Editing a minibinder against a Streptomyces NUDIX hydrolase

Our target is a NUDIX hydrolase from Streptomyces, with this sequence: MPPLPPPRTVYSGVLLNPRDEVLVVHHKDAPGGVYDLPGVTPDADDNGWIGLAAAIKTATGLEVNVGRLLATEWAPADPQTRTPAYRHRVRYCGRVPQHRRIILGGGLDHYRWLAADAVAEHCGLAARRIQHALKVQRSGGKVDPRNLSSVTSGVAEV

We start from this minibinder of 63 residues: MKELAKILLEELNENADEDTVDYIGYVLVTEFGVKDSGSMNVIVSTDPESIKKLKEILEKLAQ

Predicted structure:
Amino acid sequence: MPPLPPPRTVYSGVLLNPRDEVLVVHHKDAPGGVYDLPGVTPDADDNGWIGLAAAIKTATGLEVNVGRLLATEWAPADPQTRTPAYRHRVRYCGRVPQHRRIILGGGLDHYRWLAADAVAEHCGLAARRIQHALKVQRSGGKVDPRNLSSVTSGVAEV
Amino acid sequence: MKELAKILLEELNENADEDTVDYIGYVLVTEFGVKDSGSMNVIVSTDPESIKKLKEILEKLAQ
Repeated sequence: MPPLPPPRTVYSGVLLNPRDEVLVVHHKDAPGGVYDLPGVTPDADDNGWIGLAAAIKTATGLEVNVGRLLATEWAPADPQTRTPAYRHRVRYCGRVPQHRRIILGGGLDHYRWLAADAVAEHCGLAARRIQHALKVQRSGGKVDPRNLSSVTSGVAEV
Repeated sequence: MKELAKILLEELNENADEDTVDYIGYVLVTEFGVKDSGSMNVIVSTDPESIKKLKEILEKLAQ
């Protein structure tokens, strides 16, 4: 049963383009050059129904269908810094056609499409959950045939 | 604490849905203080690899 505290929860979405790059955005209040997934943080006293799809449309102009959960990252409270416990819930929000315009809403000043291997360089503390979410999305519907080729090649070549 | 881990493992074996893994992740950080890959944060998911990892964590805590 739910003895969960009223945590701060960040809801965010993975959107991919045809090149499998993930959409990341920069919030005006974030450290310069540090990106994260588009999303929403409801107020603590919010009735909790700020929809992720609506938030993504407001933030980016994109109409998306919110899909399966890719990852939840829980962070513990830290009494020394007075940081409360919080979680990030990351859902798959689909693919965006190559030429779809991104129209940033209030609070955002930049966006990028990042290949998975660029996430660590540009996303700061969010990188681990984004990378985990991308791994889950990529593997969630199929077996990757490159694993078999990689094993054969790795043994033969090295 | 071992009994709590055992109860959570039983719940996970019965149903690995989004709400169940989310709750387990919360308990891992708040009650057990588990580290994940050297981080104080725990990432949970419903894919088979993530569920296997989560079960392994709970099995160790239940011993």

The site lies along a target strand that runs from Leu70 to Ala75, next to a helix carrying Arg128, Arg129, His132 and Val136. The binder lays its own strand alongside, with backbone hydrogen bonds from its Val42 and Val44 to the target's Trp74 and Thr72. The binder's second helix lies over Trp74.

All the structures and outcomes here come from a model that predicts structure, and no binding has been measured in an assay. Each variant carries one edit to the binder and is compared with the reference, the best design so far.

We begin with I43Q. Ile43, in the binder's strand, packs against the target's Glu73, Arg128, Arg129 and His132. By the model, this variant is much less likely to bind. It has no reliable docked position, so we cannot read new contacts from it. Isoleucine's branched, nonpolar side chain probably fits between the target's strand and helix in a way that flexible, polar glutamine does not.

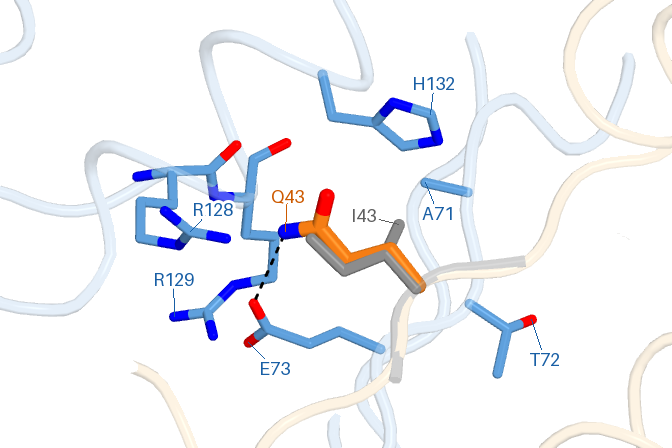
I43Q beside the target's Glu73, Arg128, Arg129 and His132, with the old side chain gray, the new one orange and target residues blue. Here and below, any dashes link polar atoms that lie close in one sampled model; the discussion ignores those that don't recur across predictions.

I43A cuts the same side chain back to a methyl group. The model finds binding much less likely, and again cannot place the binder with confidence. Alanine presumably gives up most of isoleucine's packing and offers nothing in exchange.

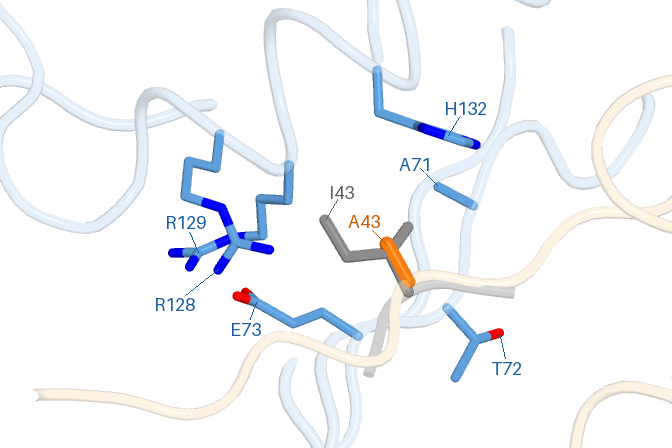
I43A laid onto the earlier design's pose, with the target's Glu73, Arg128, Arg129 and His132.

E10K reverses a charge in the binder's first helix, where Glu10 has no lasting contact with the target. The variant is more likely to bind, by the model, and becomes the reference. Lys10 stays clear of the target too, so contacts do not explain the gain. A lysine might ease repulsion with the binder's nearby Glu11 and Glu14.

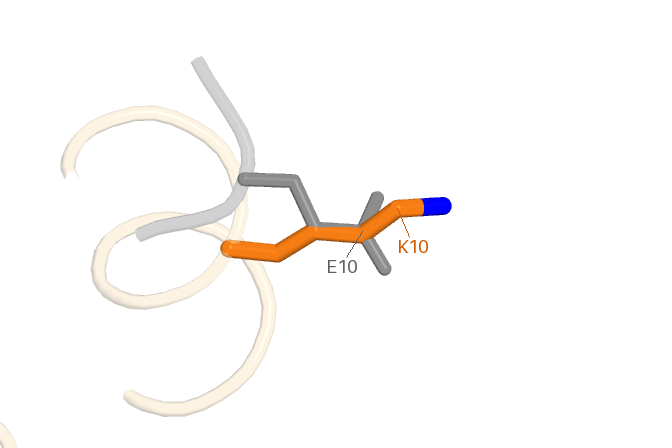
E10K, with no target residue near enough to draw.

Y26F takes the hydroxyl off Tyr26, which sits in the binder's second helix and rests on the target's Trp74. Predicted binding becomes much less likely. Phe26 still rests on Trp74, and the binder's Glu18 even gains a salt bridge to the target's Arg89. The hydroxyl may suit a partly exposed ring, but the contacts give no clear reason.

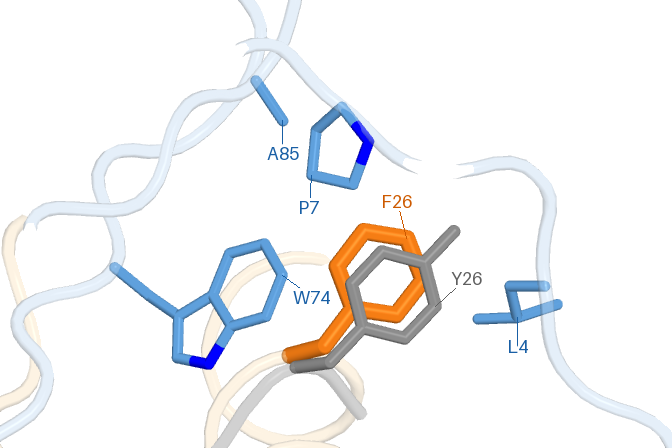
Y26F with the target's Leu4, Pro7, Trp74 and Ala85.

Now consider N41M, in the loop leading into the binder's strand. Asn41 hydrogen-bonds to the target's Glu73 and packs against Glu73, Trp74 and Ala75. The model rates this variant much less likely to bind, and finds no dependable arrangement for the complex. Methionine cannot stand in for the amide as a hydrogen-bond donor, which plausibly loosens this end of the strand.

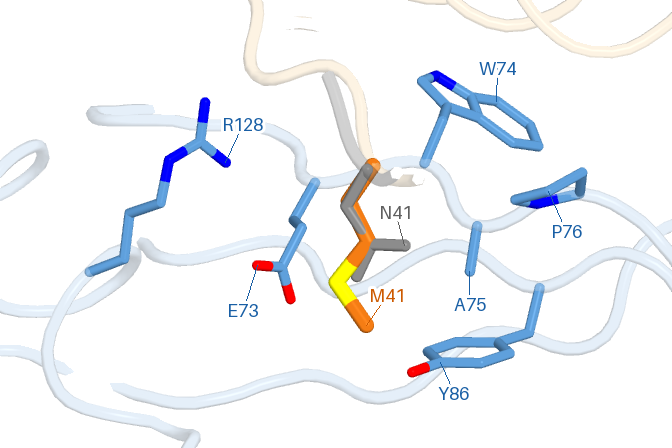
N41M with the target's Glu73, Trp74, Ala75 and Pro76.

One position earlier comes M40P. The binder's Met40 leans against the target's Pro76. With proline there, the model considers binding more likely, and this edit joins E10K in the reference. Pro40 keeps the same partner. Since the proline ring restricts the backbone, it may hold the loop in a shape ready for strand pairing.

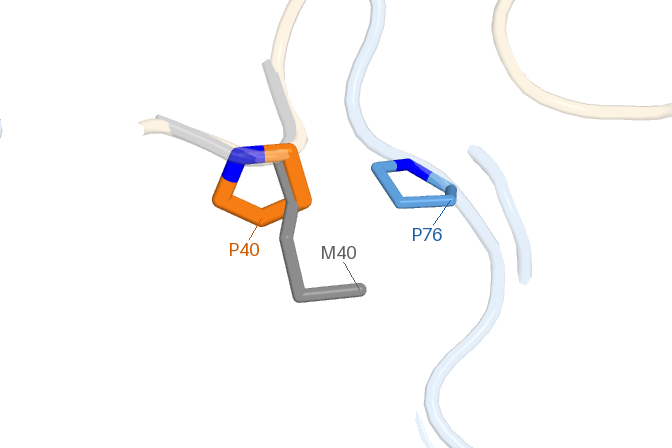
M40P next to the target's Pro76.

G25A adds a methyl group in the binder's second helix, where Gly25 only grazes the target's Trp74. The resulting design is much less likely to bind, according to the model. Ala25 does pack on Trp74, and the binder gains polar contacts from Glu18 to Arg89 and from Asp22 to Thr72 and Arg89. But its Val44 stops packing on Thr72, and its Ser50 loses a hydrogen bond to His132. Alanine usually suits a helix, yet here even a methyl seems to crowd the tryptophan and shift the binder.

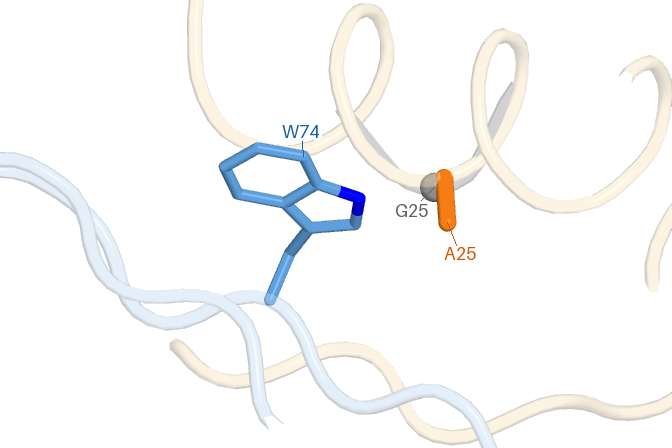
G25A beside the target's Trp74.

G33K changes a glycine in the loop after that helix, which makes no steady contact with the target. The model judges the variant more likely to bind, so the reference now carries E10K, M40P and G33K. Lys33 finds no regular partner on the target either, leaving the contacts silent on the cause. An effect on the binder's own loop shape or charge balance is possible.

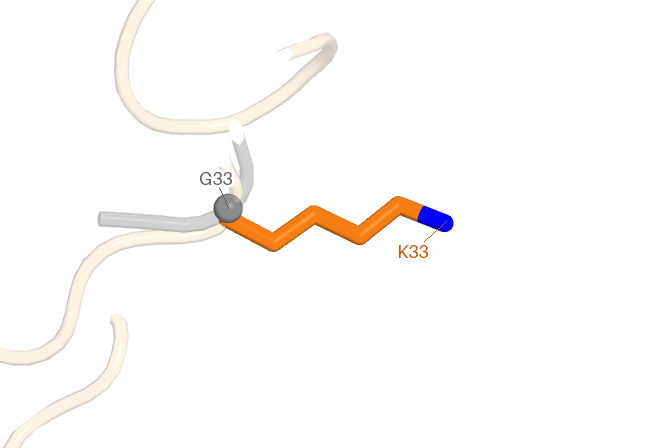
G33K, where no target residue lies close enough to be shown.

Back in the binder's strand, we have V44L. Val44 both pairs its backbone with the target's Thr72 and packs against it. Binding is much less likely for this variant, by the model. Leu44 keeps the backbone pairing but loses the packing, and the binder's Ser50 lets go of His132. New contacts from its Glu18 to Arg89 and Arg91, and from its Asp22 to Arg87, do not compensate. Valine branches close to the backbone, which favors a strand and probably fits this spot better than the longer leucine.

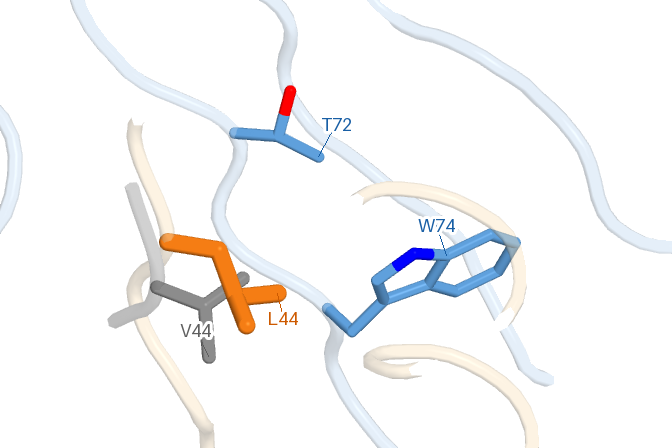
V44L with the target's Thr72 and Trp74.

I43M puts an unbranched, nonpolar chain in place of Ile43, which in the current reference packs on the target's Glu73, Arg128 and His132. The model makes this variant less likely to bind. Met43 reaches all of those residues and Arg129 as well. So a longer reach is not enough, and the stiffer shape of isoleucine probably matters.

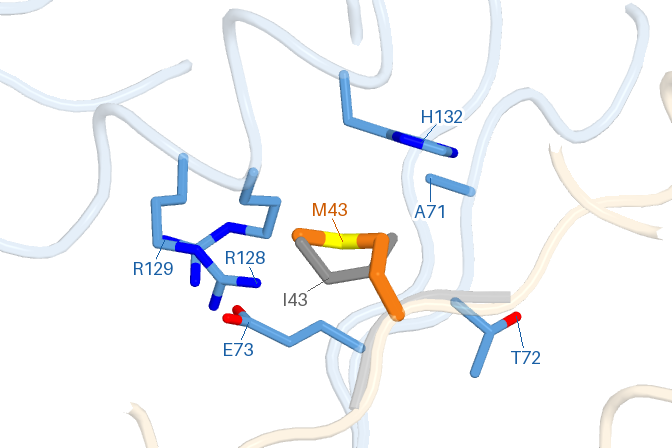
I43M among the target's Glu73, Arg128, Arg129 and His132.

S45Y sits just past the binder's strand, where Ser45 hydrogen-bonds to the target's His132 and to the backbone of Leu70. In the prediction, the variant is much less likely to bind. Tyr45 packs on Leu69, Leu70, His132 and Val136 and bonds to the backbone of Leu69, but serine's hydrogen bonds are gone. The binder's Asp47 also comes off Val136, while its Asp22 gains a salt bridge to Arg89. The ring appears too large for a place where a small hydroxyl ties the target's strand and helix to the binder.

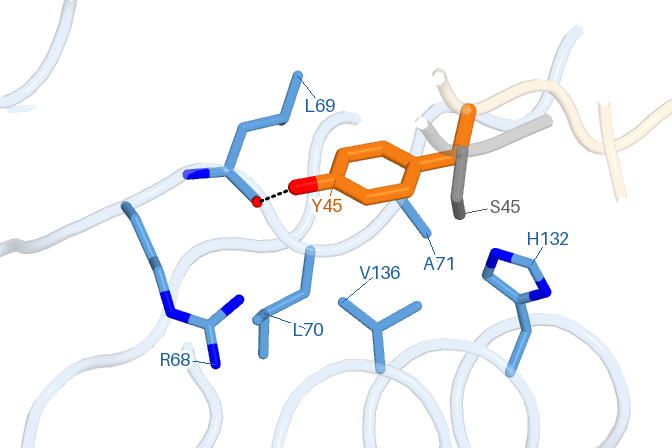
S45Y with the target's Leu69, Leu70, His132 and Val136.

With N41F, an aromatic ring replaces the asparagine that bonds to the target's Glu73 and lies against Trp74 and Ala75. This design is less likely to bind, by the model. Phe41 packs on Glu73, Ala75 and Pro76, and its backbone hydrogen-bonds to Arg128, but the bond to Glu73 and the packing on Trp74 disappear. Neither methionine nor phenylalanine can donate a side-chain hydrogen bond, which suggests that this position needs a donor.

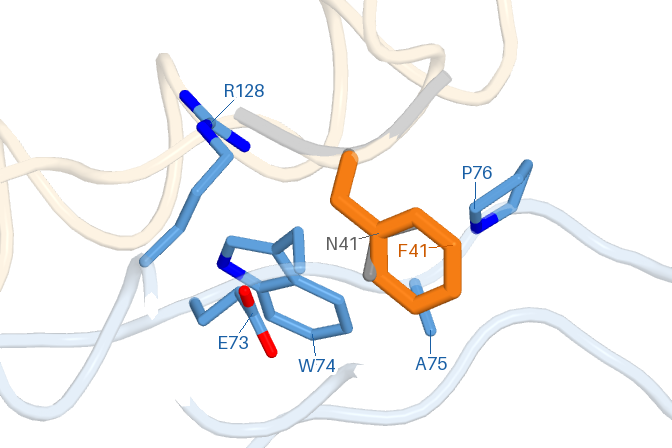
N41F with the target's Glu73, Trp74, Ala75, Pro76 and Arg128.

D22Q removes a negative charge from the binder's second helix. Asp22 forms a salt bridge with the target's Arg87, and it packs on and hydrogen-bonds to Trp74. The model sees the variant as less likely to bind. Gln22 packs on Thr72 and keeps just the backbone hydrogen bond with Trp74, while the salt bridge becomes a hydrogen bond. The binder's Tyr23 and Tyr26 also pick up the target's Met1 and Leu4. A short, charged side chain probably serves the arginine and tryptophan together better than a longer, neutral one.

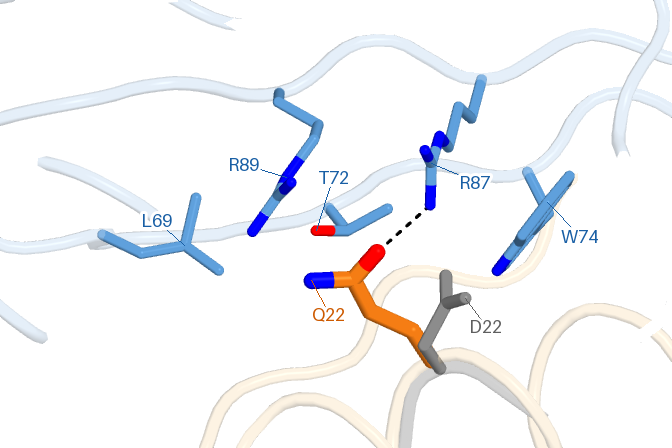
D22Q with the target's Thr72, Trp74, Arg87 and Arg89.

I43S brings a small hydroxyl into the space that Ile43 fills between the target's Glu73, Arg128 and His132. Here the model finds binding less likely. Ser43 touches Glu73 and His132 and hydrogen-bonds to the histidine, but does not reach Arg128. The binder loses hydrogen bonds from Ser39 to Arg128 and from Ser45 to His132, and gains a salt bridge from Asp22 to Arg89. The new bond to histidine may explain why serine stays docked where alanine did not, although those edits were made on different references.

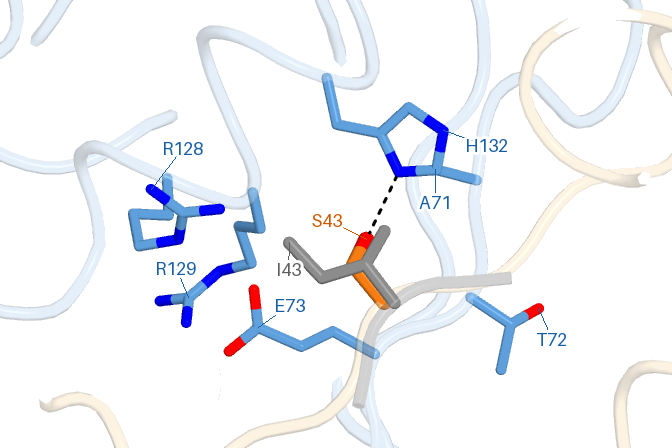
I43S with the target's Glu73, Arg128, Arg129 and His132.

V44P places a proline where the binder's Val44 pairs with and packs on the target's Thr72. By the model, it leaves the design much less likely to bind. Pro44 packs on Thr72 and Trp74, but the backbone pairing is lost, as we would expect of a residue with no amide hydrogen. Further along, the binder's Ser45, Asp47 and Ser50 lose contacts with Leu70, Val136 and His132 respectively, though its Asp22 gains a salt bridge to Arg89. Breaking the pairing seems to loosen the whole following stretch.

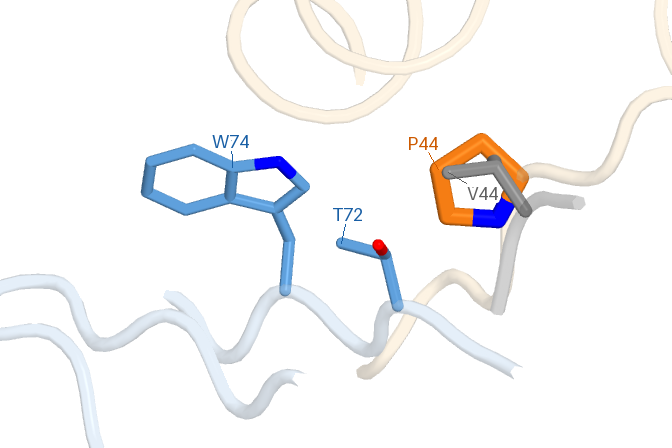
V44P beside the target's Thr72 and Trp74.

Y26F returns, now on the reference that includes Pro40 and Lys33, where Tyr26 still lies against the target's Trp74. The variant is less likely to bind, the model says. Phe26 keeps that contact, but the binder's Asp22 gives up its packing and side-chain hydrogen bond with Trp74 and bonds to Thr72. Its Glu18 gains salt bridges to Arg89 and Arg91. Since Glu18 gains Arg89 in both backgrounds, the missing hydroxyl may subtly change how the helix sits.

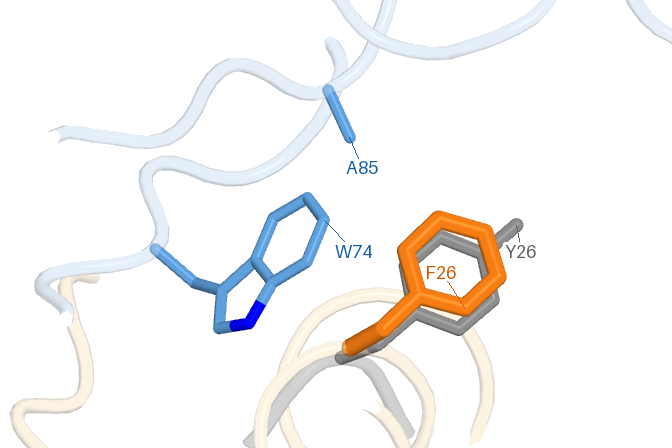
Y26F with the target's Trp74 and Ala85.

The best design overall combines E10K, M40P and G33K. By the model it is much more likely to bind than the starting design, and its interface is predicted with confidence. Its sequence is: MKELAKILLKELNENADEDTVDYIGYVLVTEFKVKDSGSPNVIVSTDPESIKKLKEILEKLAQ

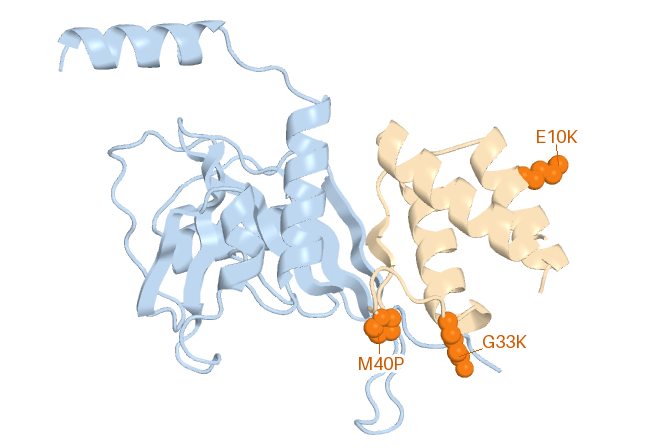
The whole final complex, with the target pale blue, the binder pale orange and the side chains that differ from the start as orange spheres.

So what does this target want? The predictions favor a binder strand whose Val42 and Val44 pair with the target's Trp74 and Thr72. On the binder, they favor compact, branched side chains at 43 and 44, with isoleucine facing the target's Glu73, Arg128 and His132. Small polar residues flank that strand, Asn41 for the target's Glu73 and Ser45 for its Leu70 and His132. Over the target's Trp74, the preferred helix has glycine at 25 to leave room, tyrosine at 26, and aspartate at 22 to reach Arg87.

The predictions argue against bulk at 25 or 45, leucine or proline at 44, nonpolar replacements at 41, and smaller or more flexible residues at 43. Extra salt bridges to the target's Arg89 or Arg91 do not make up for such edits. What the predictions reward is leaving the central contacts intact and working around them, with proline at 40 in the loop before the strand and lysines at 10 and 33, away from the target.